The target is a bacterial DUF6434 domain-containing protein.

Target sequence: MEKFDWHKNPIDDYTIITDSYKTTQNVRRYFKSKFGESFKFDRTFMDWMKNATGLTMADAAQEWIRRQASK

Starting nanobody, numbered sequentially along the chain: QVQLVESGGGLVQAGGSLRLSCAASGRTSNIYAMGWFRQAQGKEREFVATILLSDGRTYYTNSVKGRFTISRDDATNTVYLQMNSLKPEDTAIYYCAAREPLSYGSTYYYYRIDYWGQGTQVTVSS

Backbone model:
Amino acid sequence: MEKFDWHKNPIDDYTIITDSYKTTQNVRRYFKSKFGESFKFDRTFMDWMKNATGLTMADAAQEWIRRQASK
Amino acid sequence: QVQLVESGGGLVQAGGSLRLSCAASGRTSNIYAMGWFRQAQGKEREFVATILLSDGRTYYTNSVKGRFTISRDDATNTVYLQMNSLKPEDTAIYYCAAREPLSYGSTYYYYRIDYWGQGTQVTVSS
Repeated sequence: MEKFDWHKNPIDDYTIITDSYKTTQNVRRYFKSKFGESFKFDRTFMDWMKNATGLTMADAAQEWIRRQASK
Repeated sequence: QVQLVESGGGLVQAGGSLRLSCAASGRTSNIYAMGWFRQAQGKEREFVATILLSDGRTYYTNSVKGRFTISRDDATNTVYLQMNSLKPEDTAIYYCAAREPLSYGSTYYYYRIDYWGQGTQVTVSS
């Protein structure tokens, strides 16, 4: 079975976060497409992503929105 | 609105195989992903495998790659987990999970997995 490549494989709303997840430029491009070029990870969200196995990238985008609303 | 019924768990010797089934019923037309999580005694529930129903993409946690295969029956909303080369470390309650698509017109969502089964026990003896 081919391993999902977080550097090269397309990332969309349905992509599942797995235990091979890495915060790559490909991942940053996904979030920038949702939230604009000013998007930047903070440390707590980066850590949350690493523990979000089984969730979709859309779930991650919603979690980012939730975190911004609670600031 | 959606009910998930797991079956196929049981006791098996190390090196053996089991096939889990999960049948979805109710208002299933909006389910876009189905998958499996497991929880061993004293541990947190962990992701095992998911299949996207629209295009068939599959995802696995690293510890099961090459041994487990998730698949679906094209005629029904039933998914299977074929578990081969089982190890004692695979002992857990296995839960089926299903997800609906994102709601249009809402800015905020706080839900993750929409539906869960009650679980089926898999026990692998050494």

All structures and effects described here are a structural model's predictions, plausible but unmeasured.

Problem: Is any binding benefit predicted from Y32F?

Solution: Yes, a predicted benefit, and the edit stays. In the binder's CDR1, Phe32 rests against target Tyr14 and Thr56, just as tyrosine does. The unchanged contacts don't explain the gain, though this spot may prefer a ring without a polar hydroxyl.

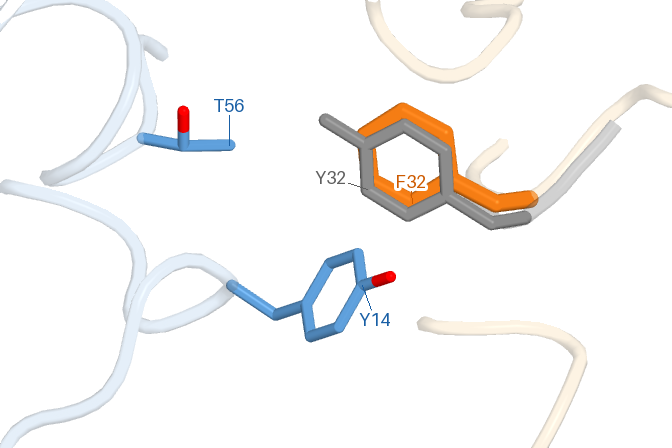
Y32F beside target Tyr14 and Thr56, with the old side chain gray, the new one orange and target residues blue. Throughout, dashed lines are the polar contacts of just the one model drawn; the text counts only contacts that most of the models share.

Problem: Evaluate R112V: is the predicted binder better, worse or equivalent?

Solution: Worse. Arg112 in CDR3 grazes target Leu55 and Asp59, while valine only brushes Asp59. Losing a positive charge near that acid may be the cost.

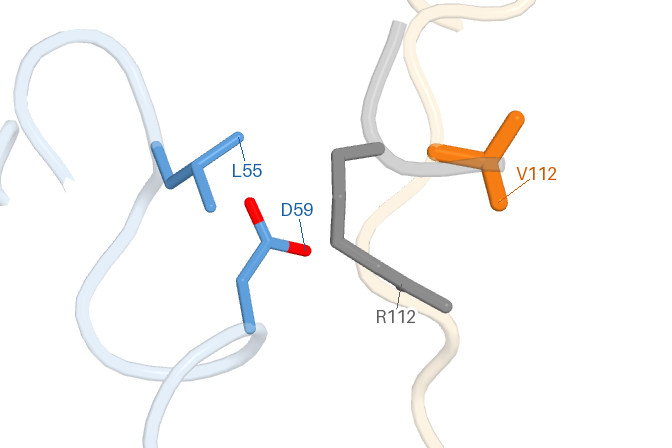
R112V near target Leu55 and Asp59.

Problem: Is L52Q predicted to improve on the best design so far?

Solution: No, it is a large step backward. Leu52 in CDR2 lies against target Tyr14; with glutamine, the model finds no reliable binding arrangement. A polar amide probably suits that aromatic surface poorly.

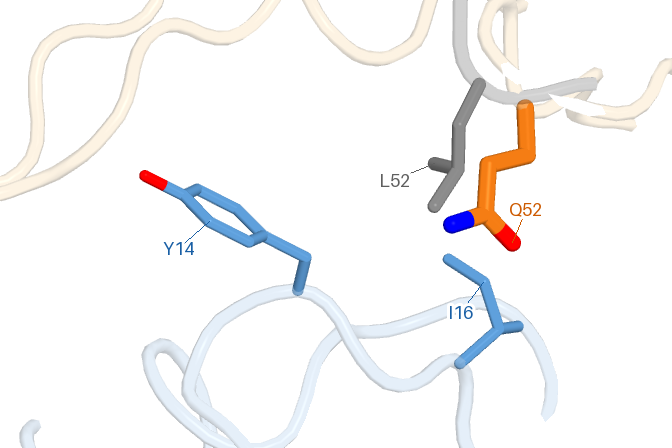
L52Q with target Tyr14 and Ile16.

Problem: Y59T would impair recognition of the target. True?

Solution: True, predicted recognition suffers badly. Tyr59 in CDR2 spreads across target Thr15, Ile16 and Thr18. Threonine is probably too short to cover this stretch, and the binder's placement becomes uncertain.

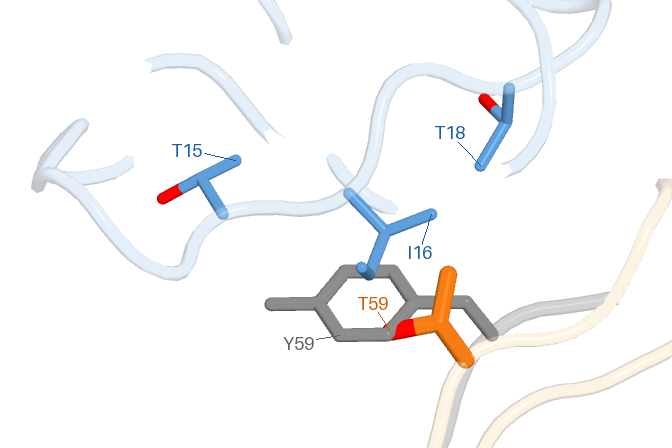
Y59T beside target Thr15, Ile16 and Thr18.

Problem: Does Y59M offer any predicted benefit?

Solution: None; it is a severe liability, leaving no dependable docking. Methionine is longer and greasier than threonine, yet it too fails to replace binder Tyr59, which suggests that the broad ring matters.

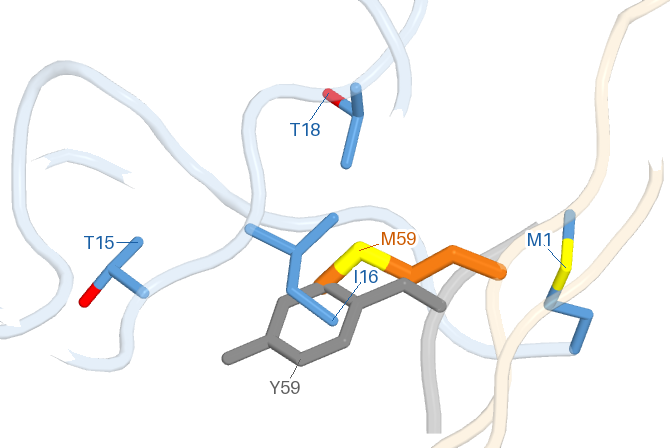
Y59M with target Met1, Thr15, Ile16 and Thr18.

Problem: Is T50V+S106L expected to bind better, worse or about equally?

Solution: Worse. Val50 in CDR2 keeps threonine's contact with target Ile16, while CDR3 position 106 has no lasting contact as serine or leucine. Target Ile16 gains binder Leu52 as a partner but loses framework Phe47. That reshuffling may hurt, but neither edit can be singled out.

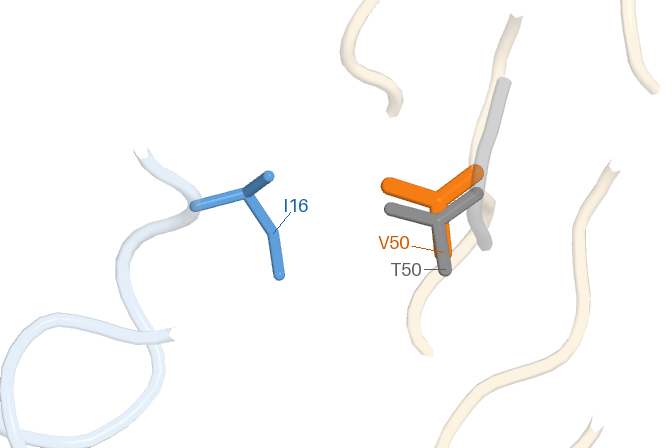
T50V next to target Ile16.

Problem: Would R57S+R112L be a predicted improvement on the best design so far?

Solution: No, a major setback, with no trustworthy complex. Serine cannot reproduce the salt bridge from CDR2's Arg57 to target Asp12, and leucine removes the binder's charge near target Asp59. Both losses could contribute.

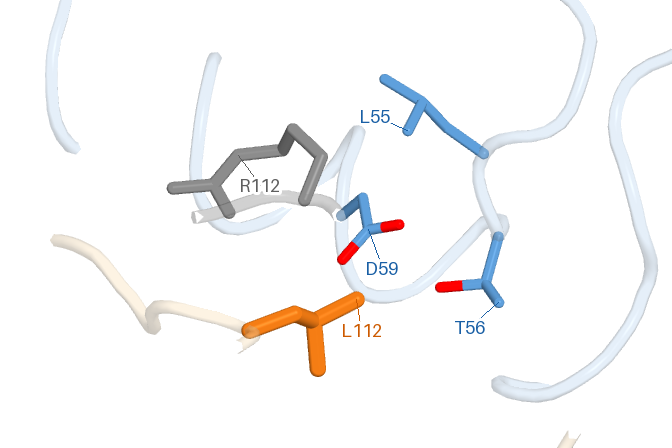
R112L, laid onto the earlier design's pose, with target Leu55, Thr56 and Asp59.

Problem: True or false: R99Y would weaken recognition?

Solution: False; predicted recognition improves, and Tyr99 joins Phe32 in the best design so far. This CDR3 position trades a salt bridge with target Asp59 for packing against target Ile16 and Thr56 and a hydrogen bond to the backbone of Gly54. Binder Tyr108 also reaches target Ile65. A ring that both covers surface and hydrogen-bonds seems worth more here than the charge pair.

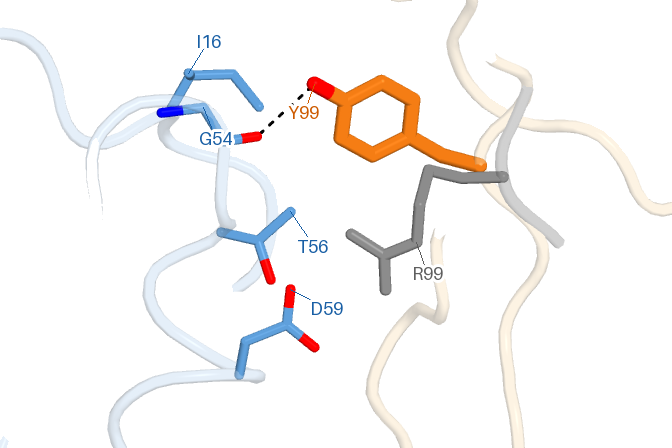
R99Y among target Ile16, Gly54, Thr56 and Asp59.

Problem: Any predicted gain from Y108W?

Solution: No benefit, no harm, so tyrosine stays. Tyr108 in CDR3 leans on target Ile65, whereas tryptophan merely skims target Lys34. This helical patch appears to tolerate a larger ring without rewarding it.

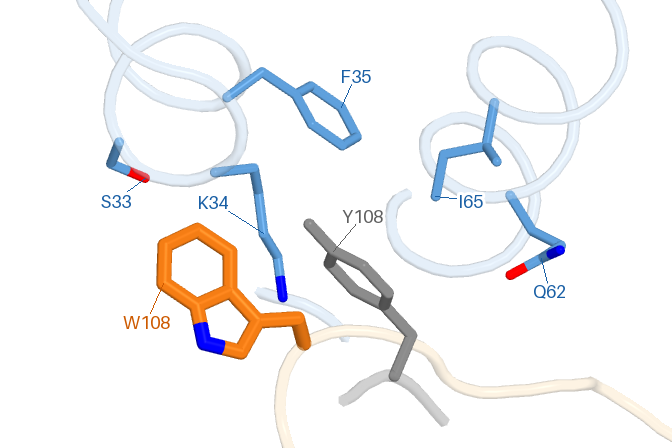
Y108W near target Lys34, Phe35, Gln62 and Ile65.

Problem: Evaluate F32W+L52I+Y99R+Y109W: better, worse or equivalent in the model?

Solution: Far worse, with no convincing placement. The edits reshape binder Phe32 and Leu52, both against target Tyr14, undo Tyr99's packing and hydrogen bond, and enlarge Tyr109, which only grazes target Gln62. Crowding around Tyr14 is possible, but the blame cannot be divided.

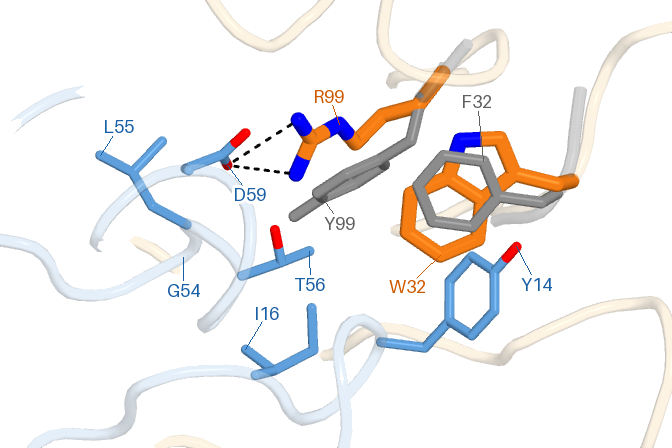
Y99R and F32W with target Tyr14, Ile16, Gly54, Thr56 and Asp59.

Problem: Does the model put Y111F ahead of the best design so far?

Solution: No, roughly equal, and it is set aside. Tyr111 in CDR3 touches target Thr56 and hydrogen-bonds through its backbone to target Asp59; phenylalanine just brushes Asp59. The contacts don't explain why this costs so little.

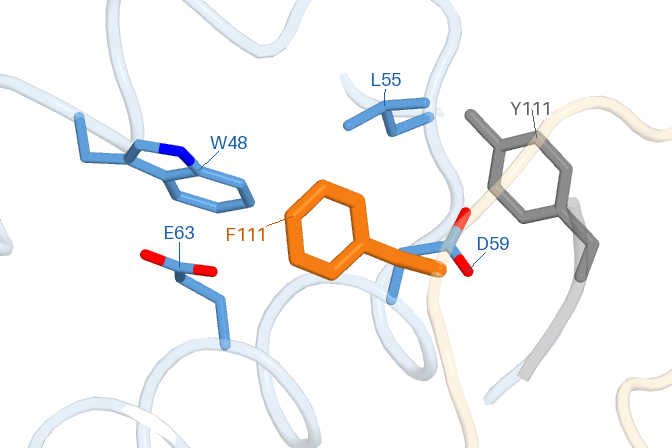
Y111F, with the old binder laid onto the new pose, near target Trp48, Leu55, Asp59 and Glu63.

Problem: T58Y+P101R+Y110Q+Y111T would impair recognition. True?

Solution: Not true; recognition is predicted to improve, and all four edits carry forward. Binder positions 58 (CDR2) and 101 (CDR3) previously make no stable contact. Now Tyr58 lies against target Met1 and hydrogen-bonds to its backbone, while Arg101 packs against and hydrogen-bonds to target Tyr14. Gln110 touches target Gln62 more lightly than tyrosine does. Thr111 meets target Tyr14 and hydrogen-bonds to Thr56 and Asp59, polar partners suited to its small hydroxyl-bearing side chain. The credit belongs to the set.

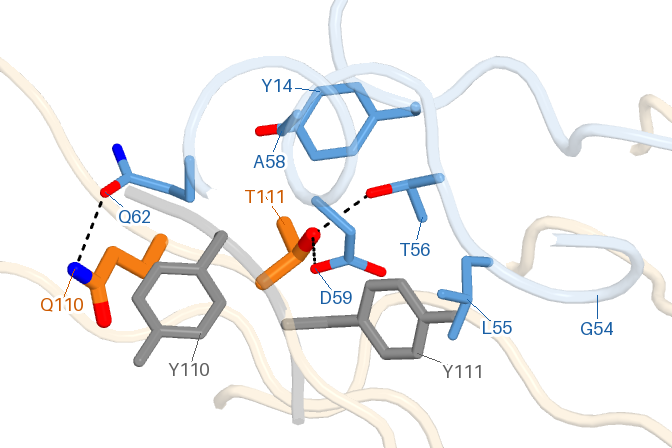
Y111T and Y110Q with target Tyr14, Thr56, Asp59 and Gln62.

Problem: Is any binding benefit expected from Y59L?

Solution: None. It is a heavy liability, and the model cannot place the binder with confidence. Binder Tyr59 now covers target Phe4 as well as Thr15, Ile16 and Thr18. Leucine, like threonine and methionine, lacks the flat ring this surface seems to need.

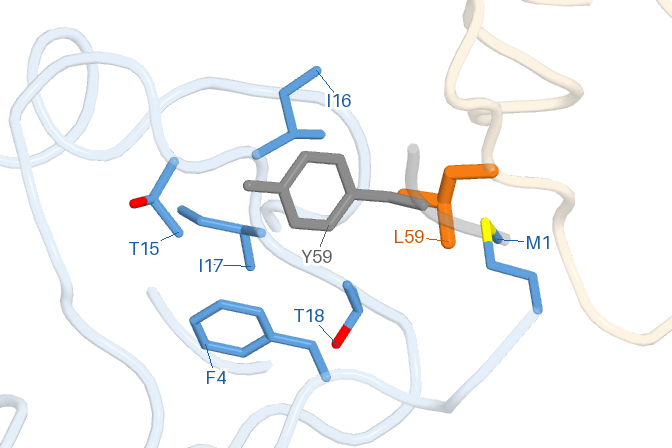
Y59L beside target Phe4, Thr15, Ile16 and Thr18.

Problem: How does F32V+T50H+Y58Q+R112H compare in predicted binding: better, worse or equivalent?

Solution: Much worse, without a credible docking. The binder loses its rings against target Tyr14 and Met1, puts a bulkier histidine beside target Ile16, and gives up the arginine near target Asp59. Any of these could matter.

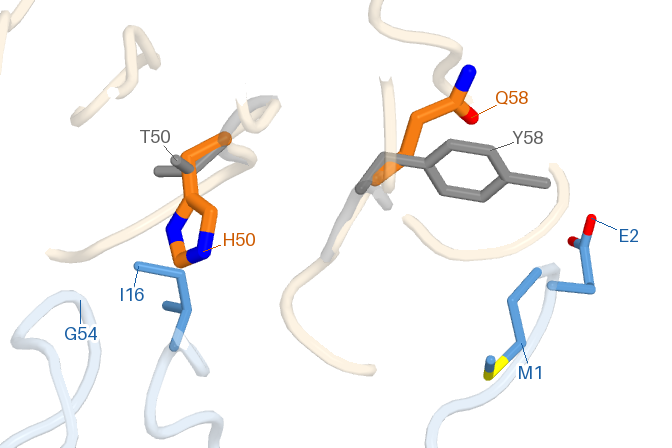
T50H and Y58Q, laid onto the earlier design's pose, with target Met1, Glu2, Ile16 and Gly54.

Problem: Is Y109R+D114G predicted to beat the best design so far?

Solution: Yes, an improvement, and both edits are kept. In CDR3, Tyr109 only skims target Asp13 and Tyr14, whereas Arg109 settles against both and hydrogen-bonds to Tyr14. Binder Arg101 loses its own bond to Tyr14, and binder Tyr108 gains target Lys34 and Phe35. Position 114 has no persistent contact either way. Added positive charge may suit this acidic loop, and glycine may relax CDR3, but their effects are not separated.

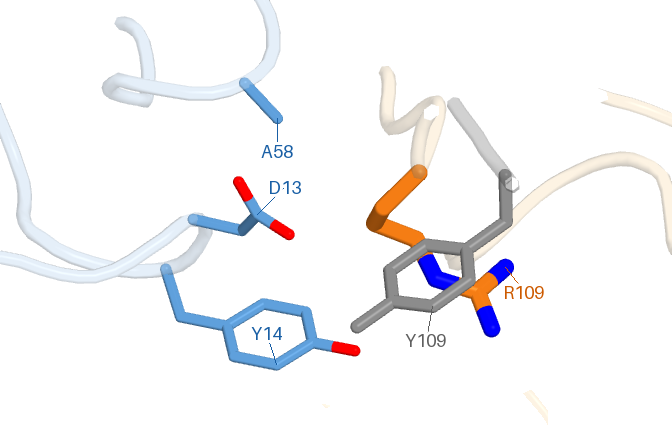
Y109R with target Asp13, Tyr14 and Ala58.

Problem: True or false: I113Y would hurt recognition?

Solution: True, predicted recognition falls sharply, and isoleucine stays. Ile113 in CDR3 lightly touches target Gly54 and Leu55. Tyrosine hydrogen-bonds to Gly54's backbone, but binder Tyr99 loses that same bond and its contact with target Ile16, instead touching and hydrogen-bonding to Asp59. Binder Arg109 also leaves target Asp13. The new ring seems to displace a better-placed neighbour.

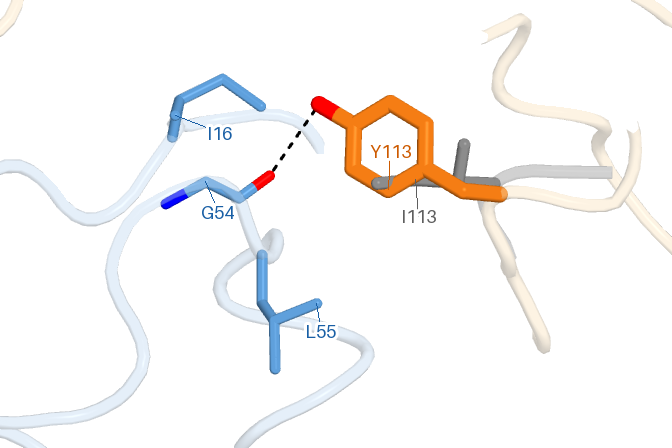
I113Y near target Ile16, Gly54 and Leu55.

The best design overall carries Y32F+T58Y+R99Y+P101R+Y109R+Y110Q+Y111T+D114G. It is predicted to bind far better than the start, with a confidently modelled interface.

Final sequence: QVQLVESGGGLVQAGGSLRLSCAASGRTSNIFAMGWFRQAQGKEREFVATILLSDGRYYYTNSVKGRFTISRDDATNTVYLQMNSLKPEDTAIYYCAAYERLSYGSTYRQTRIGYWGQGTQVTVSS

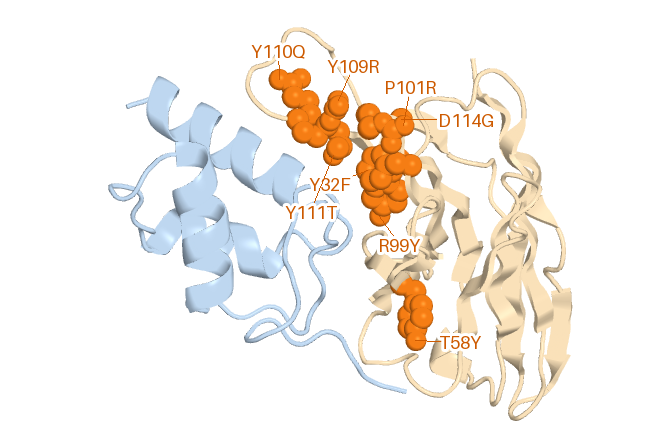
The final complex, with the target pale blue, the binder pale orange and side chains that differ from the start as orange spheres.

What does this target want? The predictions favor close coverage of its Tyr14 and Ile16. On the binder, that means tyrosine at 59, leucine at 52, phenylalanine at 32, and a tyrosine at 99 that also reaches the backbone of target Gly54. Binder Thr50 and framework Phe37 and Phe47 complete the packing around target Ile16 and Gly54.

Around this core, the favored design uses polar side chains. Binder Arg57 pairs with target Asp12, Arg101 and Arg109 meet target Tyr14, and Thr111 hydrogen-bonds to target Thr56 and Asp59. Binder Gln110 bonds to target Gln62, and framework Thr61 and Asn62 to target Asp19. Support for these comes from grouped edits or contacts alone. Binder Tyr108 covers target Lys34, Phe35 and Ile65, while Tyr58's contact with target Met1 does not persist.

The predictions argue against nonaromatic replacements at binder position 59, a polar amide at 52, giving up arginine at 112, and a bulky ring at 113, where a new hydrogen bond comes at the expense of Tyr99.